Target, an orphan protein from Marinomonas mediterranea: MQHHNSYKVLLLLSMYFFGECALADESAVQSKLFMSDAIVRFEQAKQGLSNRAEYCFEQEEQNTVSLNDEWFLAQAENTQQTILFALSIKAMDRCMSDARSAFTLAVFNVAVESGDTEKLEAWYELRRIESFAVPTNLAKKETVELLSSLDQKALLRLSKHPELSKPFRIQNFP

Starting binder, a nanobody: DVQLQESGGGLVQAGGSLRLSCAASGSFRIFYRVGWWRQAPGKEREFVARIIFEFLDRLADSVKGRFTISIDSAENTLALQMNRLKPEDTAVYYCFAKRFLEYWGQGTQVTVSS

Here is the predicted structure of the unmutated complex.
């Protein structure tokens, strides 16, 4: 099963950074000291998101979960894997949430303060394509129907389990 | 199953350039983290460069300013442009991709002569 995403985020961000370099003629060198505070905050938030993402992936690689929940163990194997996949996505999302929100605000402020919406549009498209928050395979009709058919109180209980609340490694997932 | 294949390695004189490519049997856009690692003879495998979420790139300090990492969406390849190569850059270079499972290429040899 192929997961297909169409991203233009890297190209757009690269063009924006090249635009900053285009401001580097001799008079613009002096004016670098007065570059928009929104761009400075954007770069800081970008670095923050990069650092947090590495931390969250490191946690995922180190955290192997052995779940002994009676309801969970009663599910068919493929249902167990679907549940763990969904919970792992939510755990990863939770891990990145503050840094993602800070970056989103920084991107929004670039658009507001400069009138240039290209970063905001690129970020919106990446978020919509579900590269780390809502993967396309979780959005598939059959997966949504399966998860919706399960005992929602049991799913909520599992989502709050201490070992499932931080990024964890899924074994044998296709 | 995802398969990764490196190409573009070879022998080059110090100060020269090479461009490595990594082709994947699936889209690179589905991976959270893609990148390049290298291993010199008798040494541990070391980080060279990576991209997270298609735009959060980072390079090892030893290669900053000389190497550039990028994804070519049209060709679905991960590229490593290596400029001003030094003998210390001699190694087998491995392509790496991860979403939930880790995938590694077989490696491509880069040799930089003095």
């Amino acid at each position: 099963m192929q997961h297909h995403n169409s991203y233009k985020v890297l190209l757009l961000l690269s063009m924006y950074f090249f635009g900053e370099c285009a401001l580097a003629d001799e008079s613009a060198v002096q004016s670098k000291l007065f570059m928009s505070d929104a761009i400075v905050r954007f770069e800081q938030a970008k670095q923050g998101l990069s650092n947090r993402a590495e931390y969250c992936f490191e946690q995922e690689e180190q955290n192997t979960v052995s779940l002994n929940d009676e309801w969970f163990l009663a599910q068919a194997e493929n249902t167990q894997q679907t549940i763990l996949f969904a919970l792992s996505i939510k755990a990863m999302d939770r891990c990145m949430s503050d840094a993602r929100s800070a970056f989103t605000l920084a991107v929004f402020n670039v658009a507001v303060e400069s009138g240039d919406t290209e970063k905001l549009e690129a970020w919106y498209e990446l978020r919509r394509i579900e590269s780390f928050a809502v993967p396309t395979n979780l959005a598939k009709k059959e997966t949504v129907e399966l998860l919706s058919s399960l005992d929602q109180k049991a799913l909520l209980r599992l989502s709050k389990h201490p070992e499932l609340s931080k990024p964890f490694r899924i074994q044998n997932f296709p | 199953d995802v398969q990764l294949q490196e190409s573009g390695g070879g022998l080059v004189q110090a100060g020269g350039s090479l461009r490595l490519s990594c082709a994947a049997s699936g889209s690179f856009r589905i991976f959270y983290r893609v990148g390049w690692w290298r291993q010199a003879p008798g040494k541990e495998r070391e980080f060279v460069a990576r991209i997270i979420f298609e735009f959060l790139d980072r390079l090892a300090d030893s290669v900053k300013g000389r190497f550039t990492i990028s994804i070519d969406s049209a060709e679905n390849t991960l590229a490593l442009q290596m400029n001003r190569l030094k003998p210390e850059d001699t190694a087998v270079y491995y392509c790496f991709a991860k979403r939930f499972l880790e995938y590694w290429g077989q490696g491509t040899q880069v040799t930089v002569s003095s």

The site was largely helical, with hydrophobic side chains such as Leu49, Phe57, Phe85 and Trp123 alongside the acidic Glu54, Glu60 and Glu61. The nanobody met it mainly through its CDR2 and CDR3 loops. Residues are numbered sequentially along each chain, not by an antibody scheme.

All structures and effects came from comparing computed models, and none was measured. In each round, replacements were made in the binder and judged against the parent, the best design up to that point.

## Round 1

With Tyr32Arg and Glu102Asp made together, recognition of the target was predicted to improve. Tyr32, in CDR1, had rested against the target's Phe57. Arginine kept that contact, reached Ile89 and formed a salt bridge with Glu60, its long chain and charged tip suiting a surface both greasy and acidic. Asp102, in CDR3, remained near the like charge of the target's Glu61. Arginine seemed the likelier contributor, though neither replacement was tested alone. Both passed into the new parent.

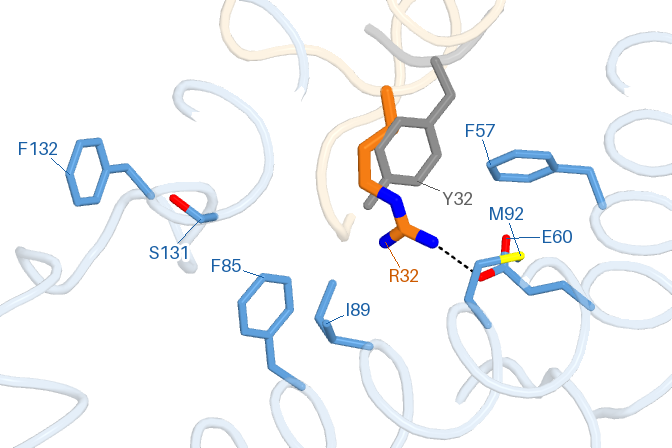
Tyr32Arg near the target's Phe57, Glu60 and Ile89, with the old side chain gray, the new one orange and target residues blue. Each close-up shows one of several predicted models, with close polar atoms joined by dashes; the description keeps to bonds found in a majority of the models.

## Round 2

Following Arg58Gln and Arg99Asn, predicted binding was greatly reduced. In CDR2, Arg58 had hydrogen-bonded to the target's Asn51 and paired with its Glu54. In CDR3, Arg99 had lain against the target's Val134 and bonded to its backbone. The shorter, neutral amides could not form salt bridges, and the variant could not be placed reliably on the target. The parent was kept.

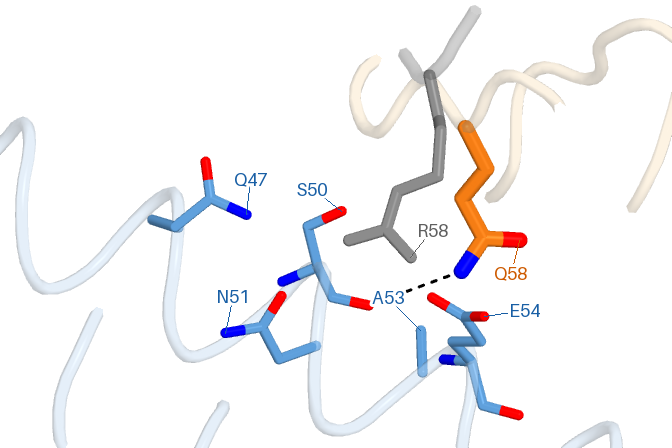
Arg58Gln beside the target's Ser50, Asn51 and Glu54.

## Round 3

As for Leu56Glu with Arg99His, modelled binding suffered severely, and no dependable complex emerged. Leu56, in CDR2, had nestled against the target's Lys46, Leu49 and Ser50. Glutamate may have put a charge where nonpolar contact was needed, while histidine may have been too short to reach the target's Val134 as Arg99 had. Neither was retained.

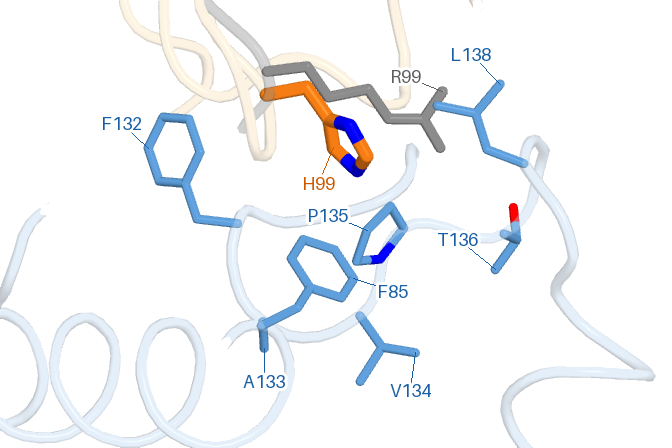
Arg99His near the target's Ala133, Val134 and Pro135.

## Round 4

Taken alone, the Arg33Glu variant was expected to bind far less tightly than the parent. This CDR1 arginine had formed a salt bridge with the target's Glu61. Reversing its charge presumably turned attraction into repulsion along an acidic face, and the binder found no well-defined position. Arg33 stayed.

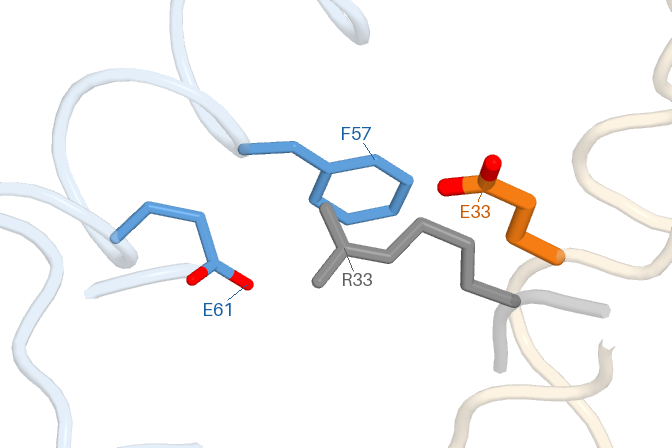
Arg33Glu with the target's Phe57 and Glu61.

## Round 5

Predicted affinity after Leu56Asn and Phe100Met stood far below that of the parent. Asparagine brought a polar group to the leucine's place by the target's Leu49. Methionine removed the CDR3 ring that had lain against the target's Phe85 and Ile170. Either loss of hydrophobic fit could explain why the model settled on no trustworthy arrangement. The pair was discarded.

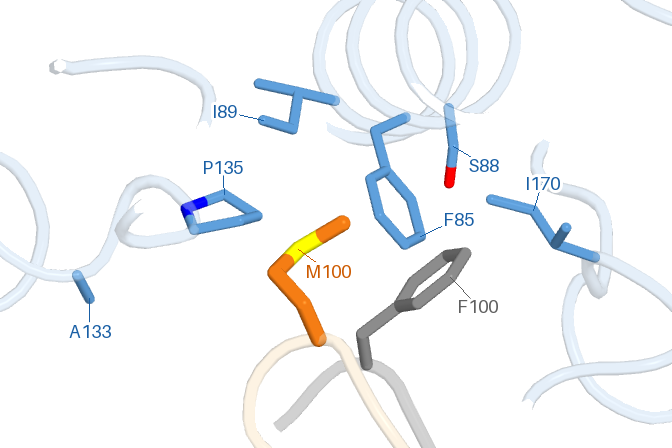
Phe100Met among the target's Phe85, Ile89 and Ile170.

## Round 6

When Phe53Tyr was made, computed recognition of the target improved. The CDR2 phenylalanine had contacted the target's Phe57 and Glu130. Tyrosine preserved both contacts, added Met96 and formed a hydrogen bond to Glu130, although the binder's Arg58 lost its bond to Asn51. A ring with a polar tip apparently suited this border between nonpolar and charged surface. The variant became the parent.

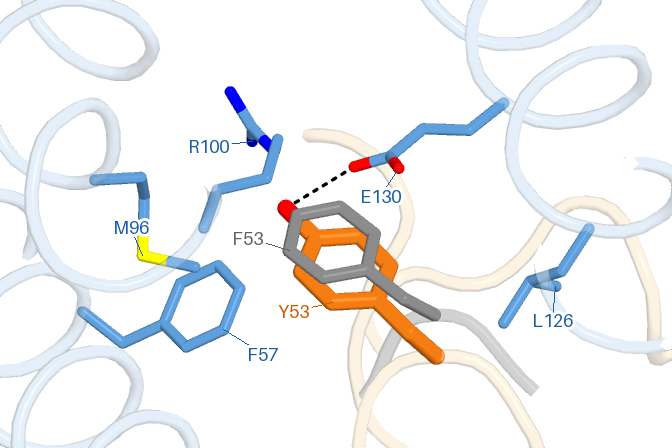
Phe53Tyr with the target's Phe57, Met96 and Glu130.

## Round 7

Following Ile30Phe and Leu56Ile, predicted binding was reduced. In CDR1, Phe30 added the target's Ile129 to an existing contact with Ala133, and Ile56 touched the same three residues as leucine had. Elsewhere, the binder's Tyr53 gained the target's Leu49 and Trp123, but Ile52 lost Ala53 and Lys98 lost Phe57. These mixed changes did not clearly explain the decline. The parent was unchanged.

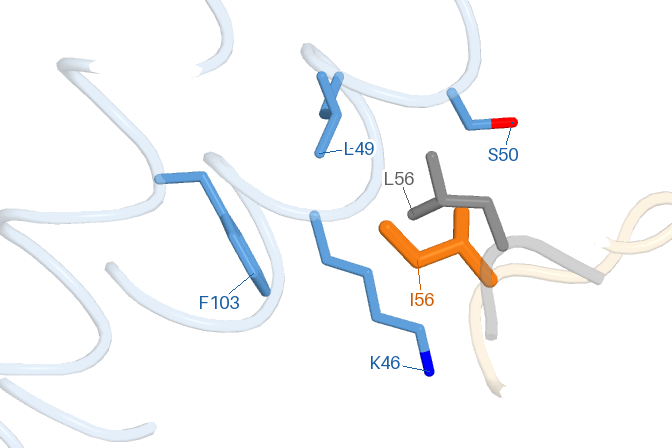
Leu56Ile against the target's Lys46, Leu49 and Ser50.

## Round 8

In the case of Tyr53Val with Leu56His, modelled binding suffered badly, and the binder's placement became uncertain. Valine lacked the ring and hydroxyl with which Tyr53 had engaged the target's Phe57, Met96 and Glu130. Histidine was more polar than the leucine beside the target's Leu49. Two CDR2 contacts were probably weakened at once, and neither replacement was kept.

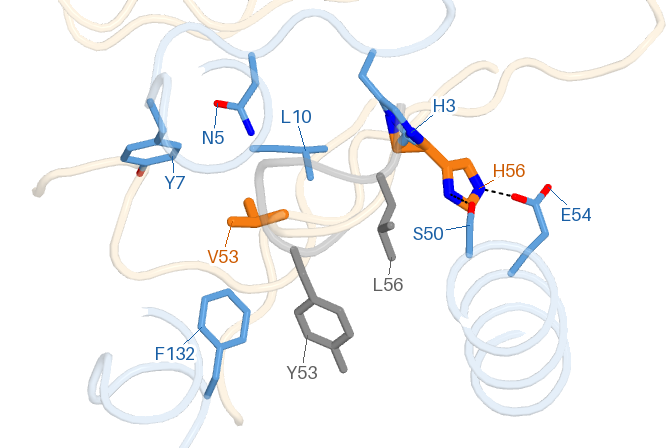
Leu56His and Tyr53Val, with target residues including Ser50, Glu54 and Phe132.

## Round 9

The variant carrying Leu101Tyr and Asp102Glu was expected to bind much less tightly than the parent. Leu101, in CDR3, had only grazed the target's Ile170, whereas tyrosine lay against Phe173. The restored Glu102 still faced the like charge of the target's Glu61. The binder moved on the site, and its Lys98 left Phe57 while Tyr53 gained Leu49 and Trp123. The displacement may have cost more than the new contacts returned, and the pair was dropped.

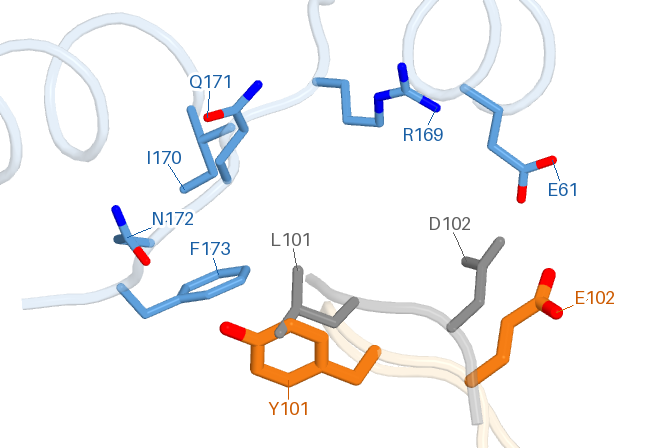
Leu101Tyr and Asp102Glu near the target's Glu61, Ile170 and Phe173.

## Round 10

Computed affinity after Tyr53Ile and Leu56Ser stood far below the parent's, with no credible binding geometry. Isoleucine was hydrophobic but could supply neither a flat ring against the target's Phe57 nor a hydrogen bond to Glu130. Serine offered little to cover the target's Leu49. The pair resembled that of round 8, and it too was set aside.

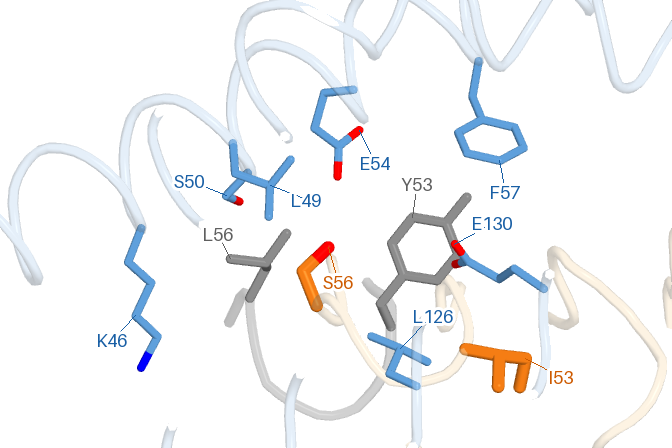
Tyr53Ile and Leu56Ser with the target's Leu49, Ser50, Phe57 and Glu130.

## Round 11

Once Arg29Ser and Ile52Tyr were introduced, recognition was predicted to deteriorate sharply. In CDR1, Ser29 kept only a trace of arginine's contact with the target's Ile129. In CDR2, Tyr52 added the target's Met96 to isoleucine's contacts with Ala53 and Phe57, but the binder shifted. Its Arg32 lost Phe57 and Glu60, and Arg33 traded the target's Glu54 for Glu60. The ring may have been too bulky for this spot. The parent stood.

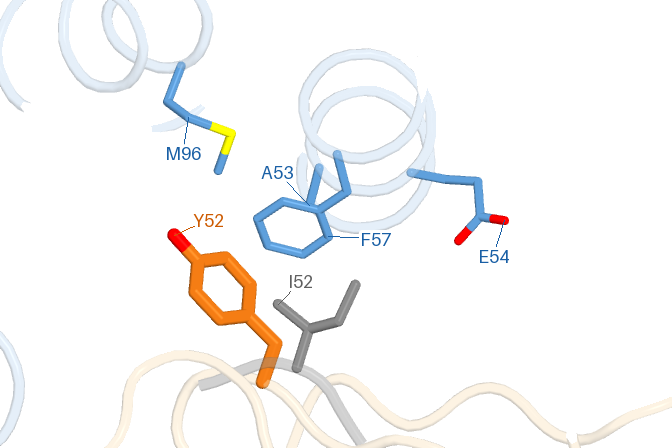
Ile52Tyr against the target's Ala53, Phe57 and Met96.

## Round 12

Following Ile52Asn, predicted binding was drastically reduced, and no convincing complex formed. Asparagine is close to isoleucine in size, but the target's Ala53 and Phe57 offer no side-chain partners for its amide. Together with round 11, this suggested a need for a compact, nonpolar residue. Ile52 remained.

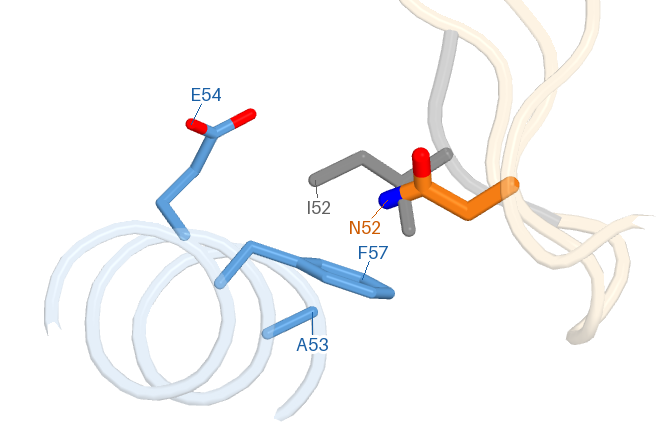
Ile52Asn beside the target's Ala53, Glu54 and Phe57.

## Round 13

On the matter of Arg29Lys, modelled binding suffered. Lysine kept the positive charge but only brushed the target's Ile129, against which arginine had rested. Serine had lost most of that contact too, so arginine's reach and flat end group probably mattered beyond its charge. Arg29 was retained.

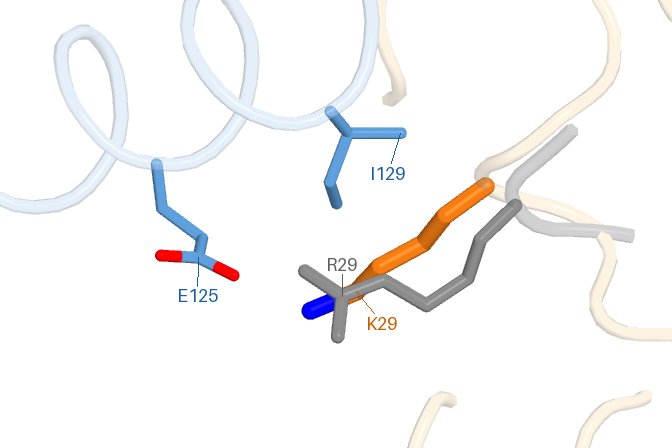
Arg29Lys near the target's Glu125 and Ile129.

## Round 14

The variant with Arg32Asn and Glu54Val was expected to bind far less tightly than the parent. Asn32 gave up the salt bridge to the target's Glu60 and the contact with Val134, and scarcely reached Phe57. In CDR2, Val54 touched the target's Leu126 just as glutamate had. Neighbors rearranged, with the binder's Arg33 turning to Glu60 and Arg50 losing its bond to Ser50. The loss of Arg32 seemed the likelier cause, and neither change was adopted.

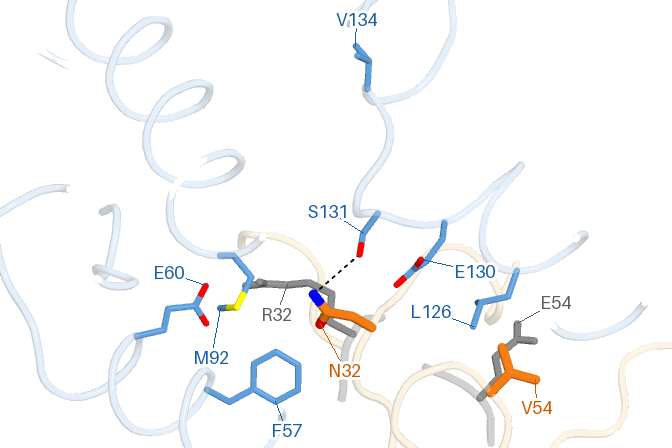
Arg32Asn and Glu54Val with the target's Phe57, Glu60, Leu126 and Val134.

## Round 15

Predicted affinity after Glu54Ser and Leu101Arg stood above that of the parent. Ser54 largely withdrew from the target's Leu126, while Arg101 exchanged leucine's faint contact with Ile170 for a firmer one with Pro174. The binder's Tyr53 gained the target's Ser131 and Phe100 gained Ile170, though Lys98 lost Phe57 and its salt bridge to Glu60. Removing an acid and adding a base may have suited the acidic site, but their shares could not be separated. Both entered the parent.

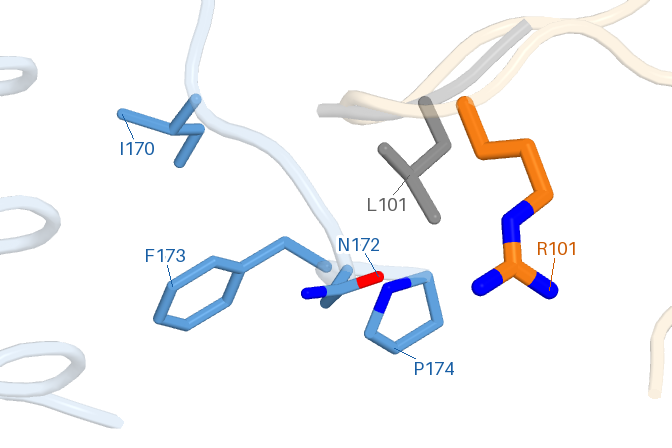
Leu101Arg beside the target's Ile170, Phe173 and Pro174.

## Round 16

With Arg50Gly and Leu56Asp in place, computed recognition deteriorated greatly, leaving the binder without a reliable position. Glycine erased the CDR2 side chain that had hydrogen-bonded to the target's Ser50 and paired with its Glu54. Aspartate put a charge where leucine had covered the target's Leu49 and Ser50. Either might have been enough, and both were rejected.

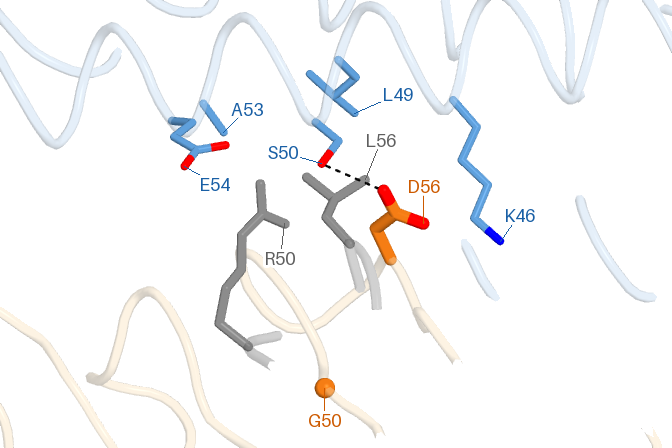
Leu56Asp and Arg50Gly along the target's Leu49, Ser50 and Glu54.

## Round 17

Following Ile30Asp and Arg33Glu, predicted binding was strongly reduced. Asp30 lost isoleucine's light touch on the target's Glu130, while position 33 skimmed Phe57 both before and after. Elsewhere, the binder's Arg50 lost its bond to Ser50, Tyr53 lost Ser131 and Phe100 lost Ile170. Since the replaced residues had made so little contact, repulsion from the acidic surface was a plausible cause, consistent with round 4. The parent was kept.

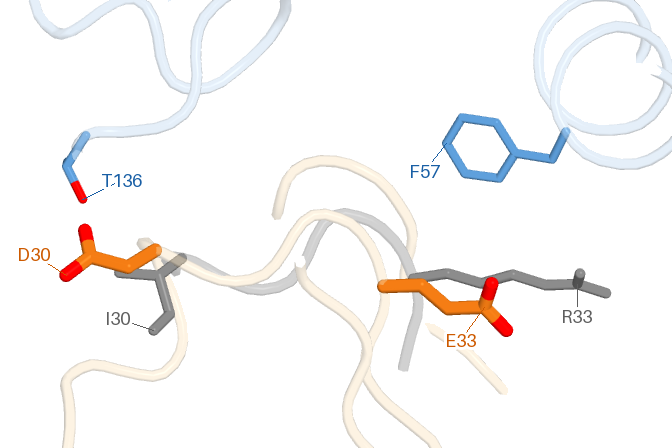
Arg33Glu and Ile30Asp, with the target's Phe57 and Thr136.

## Round 18

As for Arg50Leu with Tyr53Thr, modelled binding suffered heavily. Leu50 made no lasting contact where arginine had held the target's Ser50 and Glu54. Thr53 managed only glancing contacts in place of tyrosine's fit against the target's Phe57, Met96, Ser131 and Phe132. The binder slid, and its Phe100 left Phe85 and Ile89, losses that a new salt bridge from Arg99 to Glu60 apparently could not offset. Neither replacement was carried forward.

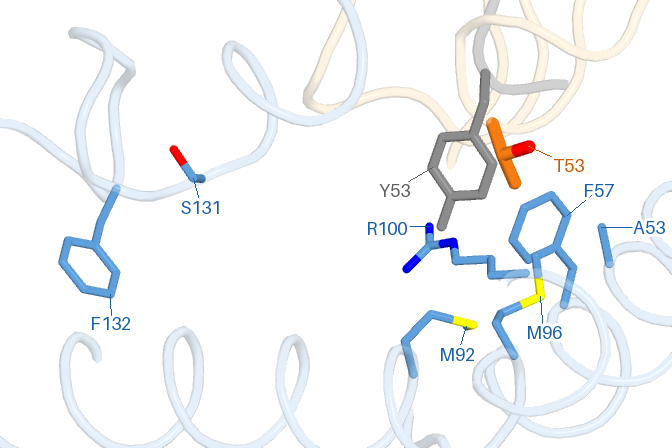
Tyr53Thr among the target's Phe57, Met96, Ser131 and Phe132.

## The resulting design

The best design came from round 15 and carried Tyr32Arg, Phe53Tyr, Glu54Ser, Leu101Arg and Glu102Asp. It was predicted to bind far better than the starting nanobody, with a confidently modelled interface.

Final sequence: DVQLQESGGGLVQAGGSLRLSCAASGSFRIFRRVGWWRQAPGKEREFVARIIYSFLDRLADSVKGRFTISIDSAENTLALQMNRLKPEDTAVYYCFAKRFRDYWGQGTQVTVSS

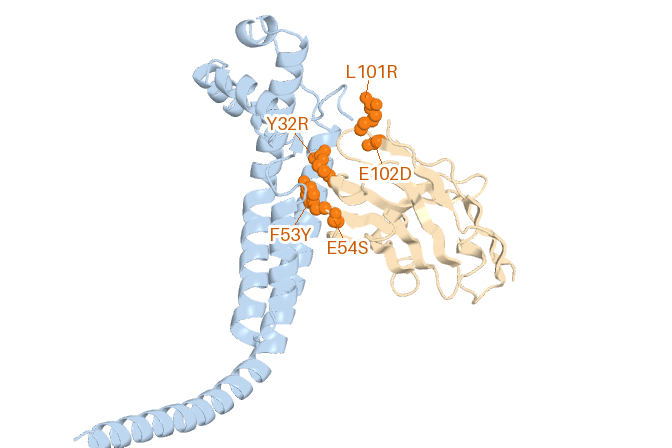
The whole final complex, with the target pale blue, the binder pale orange and the side chains that differ from the start as orange spheres.

The predictions favored a hydrophobic center in CDR2. This meant a compact isoleucine at binder position 52 against the target's Ala53 and Phe57, tyrosine at 53 over Phe57, Met96 and Phe132, and leucine at 56 beside Leu49. The binder's Phe55, never varied, lay against Phe103, Trp123 and Leu126. In CDR3, Phe100 formed a second nonpolar anchor among the target's Phe85, Ile89, Ile170, Phe173 and Pro174, with Arg101 also meeting Pro174.

Around these, the models favored long, basic side chains. The binder's Arg32 paired with the target's Glu60, Arg50 and Arg58 with Glu54, and Lys98 with Glu61, while arginine also fared best at 29 and 33. One binder acid, Asp57, found a partner in the target's Lys46, whereas Asp102 remained near a like charge.

The predictions argued against new acids in CDR1, polar residues at 52 or 56, loss of the ring at 53 or 100, and shortening of the interface arginines. The evidence was most direct at positions 29, 33, 52 and 53, where single replacements were tested.